# A nanobody against a Vibrio FeoA domain-containing protein

Our target is a FeoA domain-containing protein from Vibrio: MSTVQPGQHYTVDKYTKEMSLDFRHRLMAMGMIPGSTFQVIRKAPLGDPIEIEVKGFLLSLRKKELSLLNISPRKL

Our starting nanobody, numbered sequentially along its chain, is: QVQLQESGGGLVQAGGSLRLSCAASGRIDSRYVMGWFRQAPGKEREFVAAVNLRGGYGYNADSVKGRFTISRDNAKNTVSLQMNSLKPEDTAVYYCAAFRNALSADDEDTYWGQGTQVTVSS

A model of the two together, with the target as the first chain:
Amino acid sequence: MSTVQPGQHYTVDKYTKEMSLDFRHRLMAMGMIPGSTFQVIRKAPLGDPIEIEVKGFLLSLRKKELSLLNISPRKL
Amino acid sequence: QVQLQESGGGLVQAGGSLRLSCAASGRIDSRYVMGWFRQAPGKEREFVAAVNLRGGYGYNADSVKGRFTISRDNAKNTVSLQMNSLKPEDTAVYYCAAFRNALSADDEDTYWGQGTQVTVSS
Repeated sequence: MSTVQPGQHYTVDKYTKEMSLDFRHRLMAMGMIPGSTFQVIRKAPLGDPIEIEVKGFLLSLRKKELSLLNISPRKL
Repeated sequence: QVQLQESGGGLVQAGGSLRLSCAASGRIDSRYVMGWFRQAPGKEREFVAAVNLRGGYGYNADSVKGRFTISRDNAKNTVSLQMNSLKPEDTAVYYCAAFRNALSADDEDTYWGQGTQVTVSS
């Protein structure tokens, strides 16, 4: 996935086939499922990890982990 | 270490209700999400509902929206799933799960219960 921007909202379009089952279940439990939205809150000084908010959860994801999702910017 | 024990499963008629409970033994704190998955014969395990132990925010899969409610009891490390308006397609083994915040560099704690059978007859 391309670079995400702090403050921006994104929609999860789908999980990639490279995603492990354990990671998929963890994302599901945290509300990161296809059709859901999340907001990027901040990026660490080196650009990784990335802090996001989804369904009231603050989560940190690495760029590698985020790249296992197909996401798109949410307009408006 | 954390062990999860489900209870409350059983046989119920369509339109009925059941309440599942999941008790955690060991140390669970506000960095965890607890939730429910289910698996019907011949299908992949699917997400049902989860709640964040830090704010109590809960959410459900679309397939059970409006019918199932997840709740927690902080004092007892217990999460419950109230299942109303049950349908035959809700028949499955229901698993409790606990997931620690996935993004601590050294933290991959994921715990599963043994499952409890829910059977909804028509």

Every structure and binding effect here comes from computation, and none has been measured.

## CDR3 and CDR2 along the target's strand

Design 1, Asn101Thr + Thr110Ser, probably leaves the binder holding the target far more tightly, according to the prediction. Asn101 only grazes the target, whereas Thr101 rests on target Leu59 and hydrogen-bonds with Ser60, backbone to backbone, as neighbouring strands do. Ser110 keeps the threonine's hydrogen bond to target Arg26 and adds one to Asp22. We cannot divide the credit, and both mutations enter our working design.

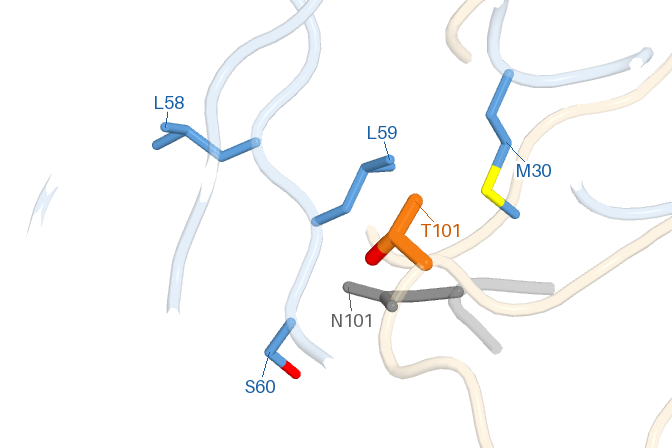
Asn101Thr beside target Met30, Leu58, Leu59 and Ser60, with the old side chain gray, the new one orange and target residues blue. Dashes in these pictures mark polar contacts in a single prediction; the discussion ignores those that don't recur across predictions.

If design 2, Asn52Asp, is tested, it should come out level with the working design. These similarly sized side chains both lie against target Phe57, and the charge brings no apparent benefit. We keep Asn52.

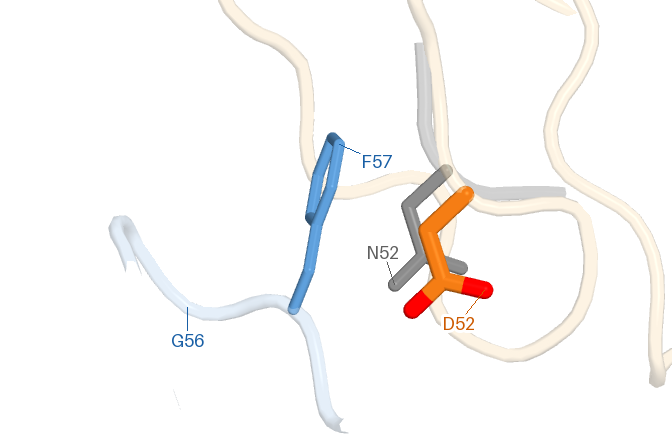
Asn52Asp beside target Gly56 and Phe57.

Swapping in Tyr59Arg for design 3 is predicted to give a stronger binder. Tyrosine hydrogen-bonds to the target backbone at Met28 and Gly31. Arginine bonds at Met28 and Ala29, stays against Lys55 and reaches Phe57. Its hydrogen-bond donors and positive charge plausibly suit the carbonyls at this helix end. We carry it forward.

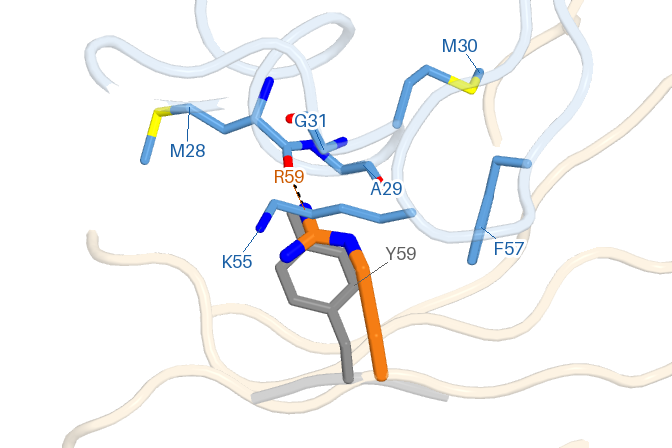
Tyr59Arg beside target Met28 through Gly31, Lys55 and Phe57.

The computed consequence of design 4, Arg31Asn + Asn52Asp + Gly55Asn, is strengthened binding. Position 52 stays on target Phe57 but moves its hydrogen bond from the backbone of Gly56 to that of Leu58. Binder Asn55, replacing an unengaged glycine, takes over the bond to Gly56. Position 31 has no lasting contact either way. Since Asn52Asp alone is neutral in design 2, it may need its new neighbours to help. All three mutations join the working design.

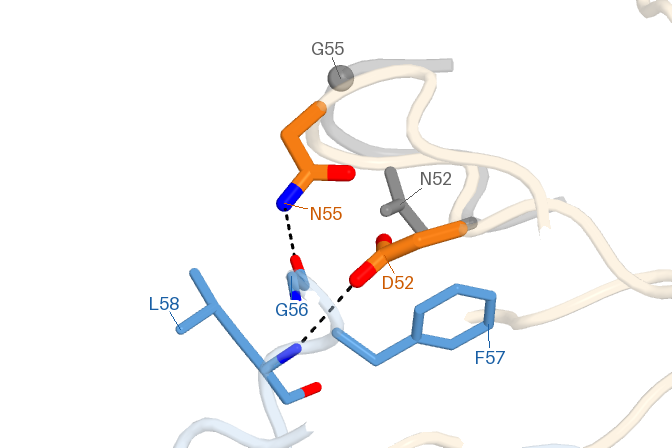
Asn52Asp + Gly55Asn beside target Gly56, Phe57 and Leu58.

## Around the target's helices

Design 5, Asp109Ala + Ser110Lys, probably loosens the binder's modelled grip. Binder Asp109 has little contact to lose. Lys110 forms a salt bridge with target Asp22, but gives up serine's hydrogen bonds to Asp22 and Arg26. A small hydroxyl may serve that oppositely charged pair better than a long cation. We take neither mutation.

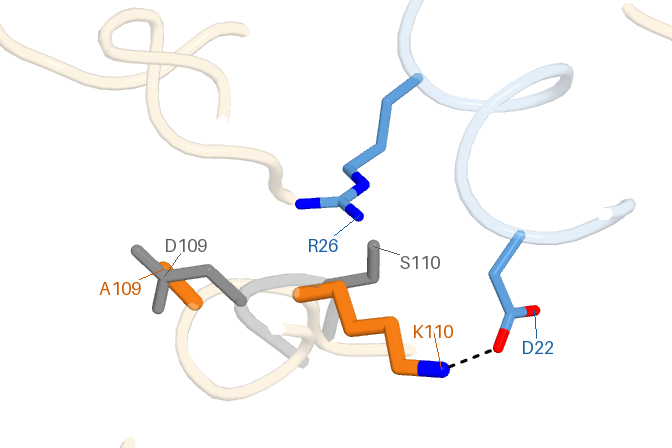
Asp109Ala + Ser110Lys beside target Asp22 and Arg26.

If we test design 6, Asp52Asn + Leu103Ile, we expect it to fall behind the working design. Leu103 nestles among target Phe23, Arg26, Met30 and Leu61. Isoleucine sits toward Pro49 and Arg62 instead and loses the backbone bond with Ser60, perhaps because it branches closer to the main chain. Binder Asn52 also lacks the bond to target Leu58, so either mutation could be responsible. Both are dropped.

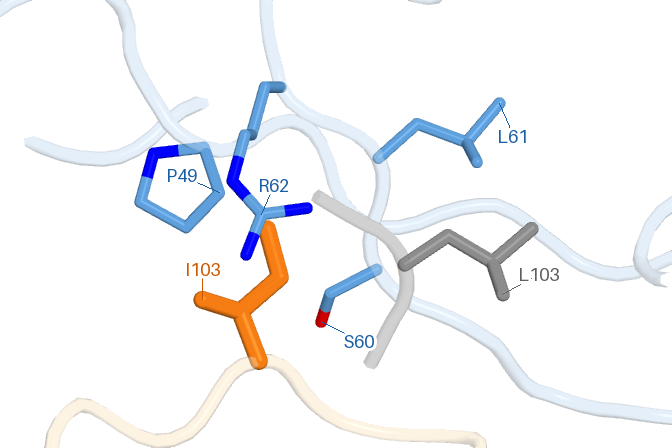
Leu103Ile beside target Pro49, Ser60, Leu61 and Arg62, with the old binder laid onto the new pose.

Swapping in Tyr57Val + Ser104Gly for design 7 is expected to leave a weaker binder. Valine still meets target Gly56 and Phe57, as tyrosine does. Glycine, however, loses serine's hydrogen bonds with target Arg26 and Arg62, and may make CDR3 too flexible. The working design stands.

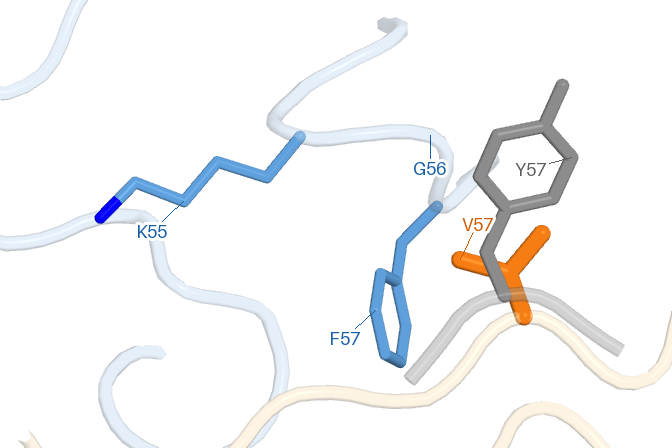
Tyr57Val beside target Lys55, Gly56 and Phe57.

The predicted consequence of design 8, Ala105Glu + Glu108Arg, is preserved binding. Like alanine, Glu105 touches target Phe23 and bonds to Glu65 through its own backbone. Arg108 removes a negative charge near target Asp22 but finds no steady partner. With no clear gain, neither is kept.

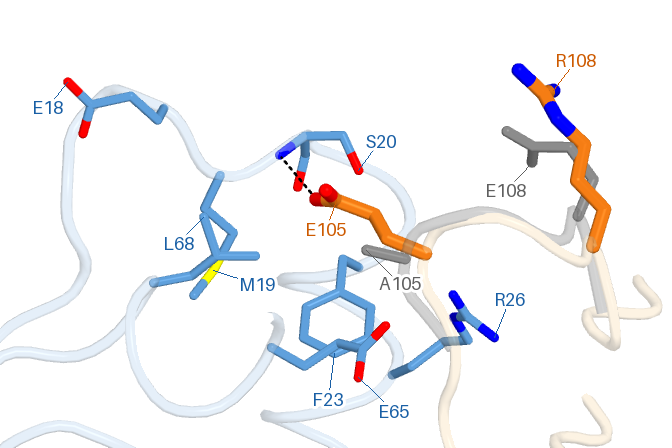
Ala105Glu + Glu108Arg near target Phe23, Arg26, Glu65 and Leu68.

Design 9, Ala105Leu, probably leaves computed binding just as tight. Leucine retains alanine's contacts with target Phe23 and Glu65 and extends to Leu68. Position 105 seems tolerant, perhaps because its hydrogen bond needs only the backbone. Alanine stays.

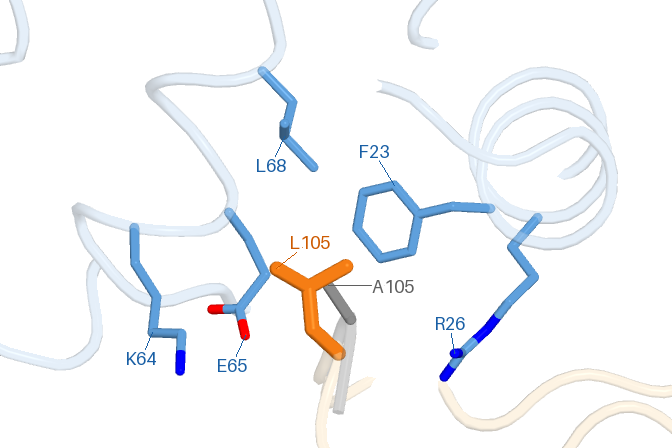
Ala105Leu beside target Phe23, Glu65 and Leu68.

## The centre of the interface and its rim

If design 10, Asp52Leu + Thr101Asp + Asp107Leu, is tested, it should come out far behind the working design. Each position loses a hydrogen bond, to target Leu58, Ser60 and Arg26 respectively. Asp101 also brings a charge where threonine lies against target Met30 and Leu59, likely a poor match for those greasy side chains. We discard the set.

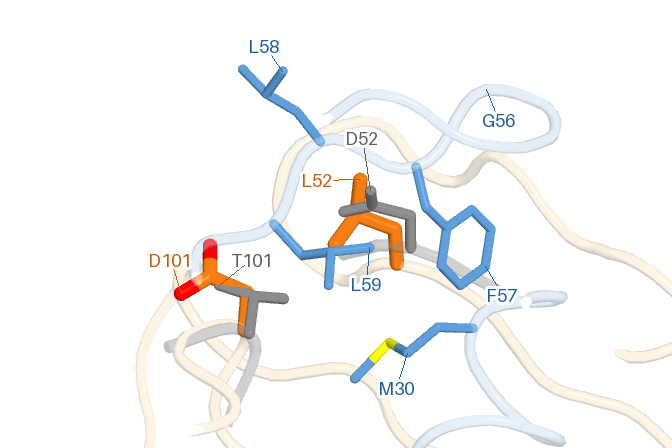
Asp52Leu + Thr101Asp beside target Met30 and Gly56 through Leu59.

Swapping in Phe99Lys + Arg100Ala + Glu108Arg for design 11 is predicted to give a far weaker binder. The Phe99 ring covers target His25, Arg26 and Ala29. Lysine keeps only Arg26 of these, while forming a salt bridge with Asp22. Position 100 merely brushes the target either way, and Glu108Arg is tolerated in design 8, so the lost ring is our main suspect. Nothing carries forward.

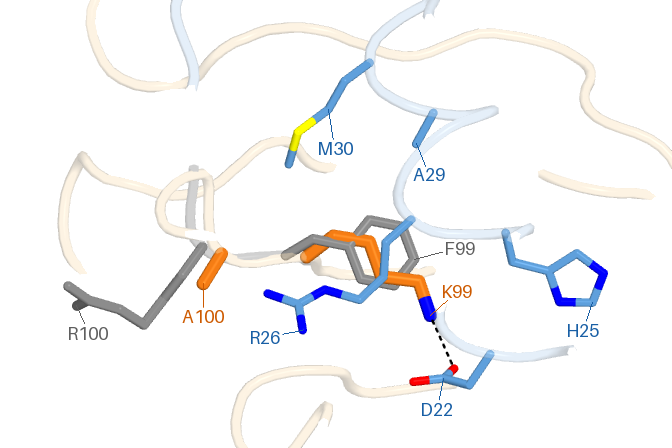
Phe99Lys + Arg100Ala beside target Asp22, His25, Arg26, Ala29 and Met30.

The modelled consequence of design 12, Tyr57Gly + Gly58Ala + Asp106Gln, is roughly unchanged binding. Yet Gln106 gives up salt bridges with target Arg62 and Lys64, and Gly57 loses most of tyrosine's packing, while position 58 still only skims target Phe57. Relief of the repulsion between binder Asp106 and target Glu65 might compensate, but the contacts don't settle it. We retain the working design.

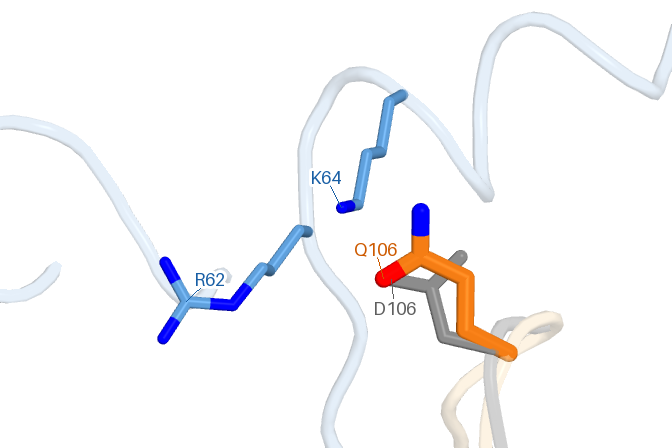
Asp106Gln beside target Arg62 and Lys64.

Design 13, Arg54Phe + Leu103Phe + Asp106Gln, probably makes predicted binding much looser. Phe103 leaves leucine's largely hydrophobic seat and rests on target Arg62, suggesting the ring doesn't fit. Phe54 loses arginine's contact with target Leu58. Gln106 again lacks the salt bridges, but design 12 tolerates that, which points toward the other mutations. We keep none.

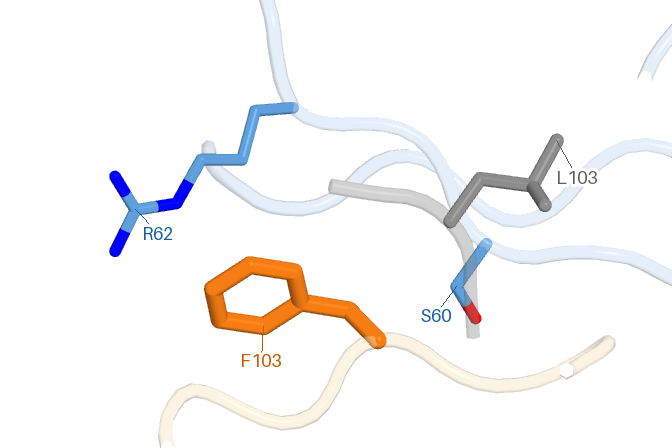
Leu103Phe beside target Ser60 and Arg62, with the old binder laid onto the new pose.

## CDR2 and the flanks of CDR3

If we test design 14, Arg54Ser, we expect it to trail the working design. Serine loses arginine's packing against target Leu58, and binder Asp52 loses its bond to that residue's backbone, just as in design 13. The long, flexible arginine may help seat CDR2, and it stays.

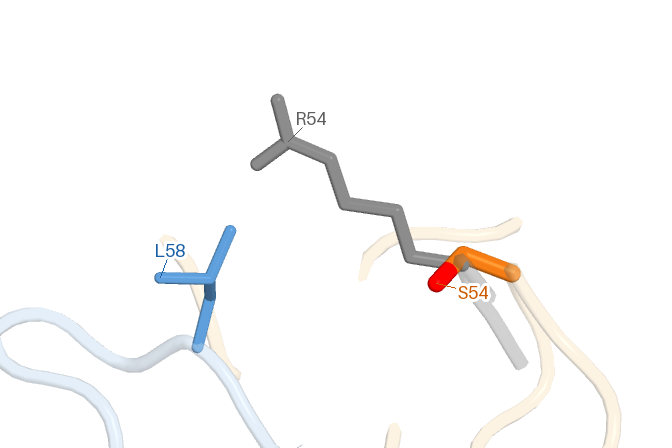
Arg54Ser beside target Leu58.

Swapping in Gly58Phe + Glu108Phe for design 15 leaves a much weaker binder in the prediction. Local contacts hardly explain it: position 58 still grazes target Phe57, and Phe108 removes a like charge near target Asp22 without gaining a partner. Binder Ala50, Asp52 and Arg54 all lose contacts with the target's strand, so the added bulk may displace CDR2. We set both aside.

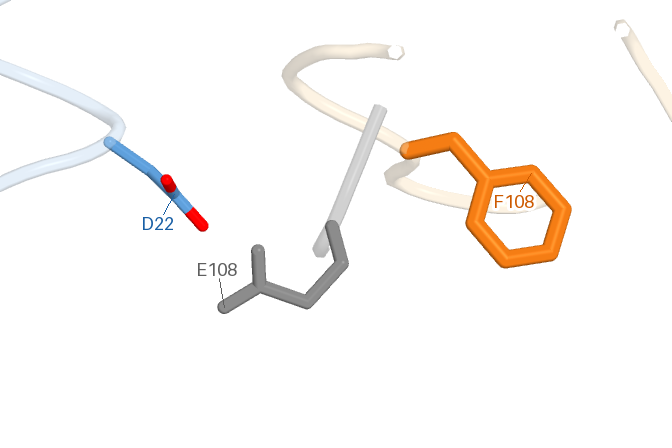
Glu108Phe near target Asp22.

The expected consequence of design 16, Phe99His + Ser104Phe + Ser110Val, is greatly weakened binding. His99 keeps target Arg26 but exchanges His25 and Ala29 for Met30. Phe104 spreads over target Pro49, Leu61, Arg62 and Glu65, and Val110 leans on Arg26, but both serines' hydrogen bonds vanish. Extra packing apparently cannot repay these losses, and the working design stands.

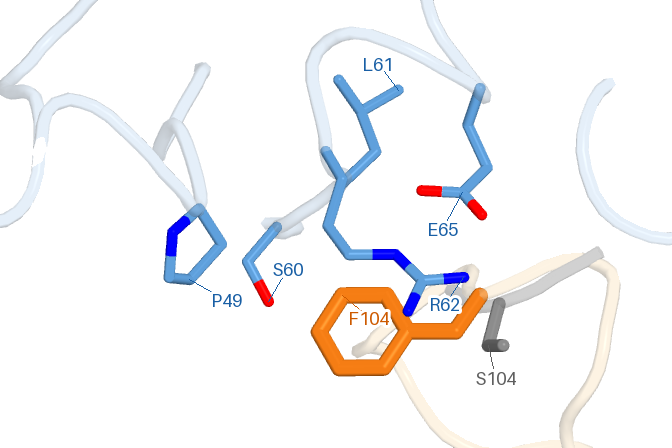
Ser104Phe beside target Pro49, Ser60, Leu61, Arg62 and Glu65.

Design 17, Ala50Leu + Ala102Ser + Glu108Val, probably leaves computed binding far looser. No reliable arrangement of the complex emerges, so we have only the old contacts to read. Ala50 fits against target Ala29 and Phe57, while Ala102 brushes target Ser60 and Glu108 lies near target Asp22. Crowding by leucine is plausible but unproven. None is adopted.

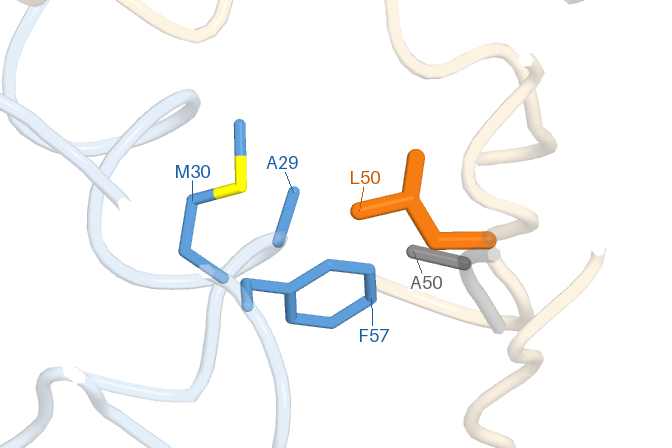
Ala50Leu beside target Ala29, Met30 and Phe57.

## The whole interface

Our best is design 4, predicted to bind far better than the start. It carries Arg31Asn + Asn52Asp + Gly55Asn + Tyr59Arg + Asn101Thr + Thr110Ser, and its sequence is: QVQLQESGGGLVQAGGSLRLSCAASGRIDSNYVMGWFRQAPGKEREFVAAVDLRNGYGRNADSVKGRFTISRDNAKNTVSLQMNSLKPEDTAVYYCAAFRTALSADDEDSYWGQGTQVTVSS

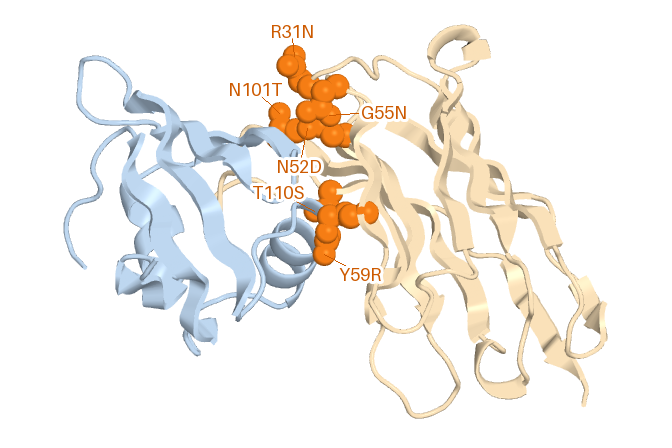
The final complex, with the target pale blue, the binder pale orange and side chains that differ from the start as orange spheres.

So what does this target want? The predictions favor hydrogen bonds to its backbone around a snug hydrophobic centre. Binder Asn55, Asp52, Thr101 and Leu103 bond along the target's Gly56 to Ser60 stretch, and binder Arg59 donates to the helix end at Met28 and Ala29. The binder's aromatic Phe37, Phe47, Phe99 and Trp112 cover that helix.

They also favor leucine's shape at binder position 103, a long arginine at 54, small residues at 50 and 58, and small hydroxyls at 104 and 110, though most of these preferences come from grouped mutations. Position 105 is forgiving, and the salt bridges at 106 appear dispensable. What they discourage is charge at 99 or 101, added bulk at CDR2's small positions, and trading established hydrogen bonds for greasy contact.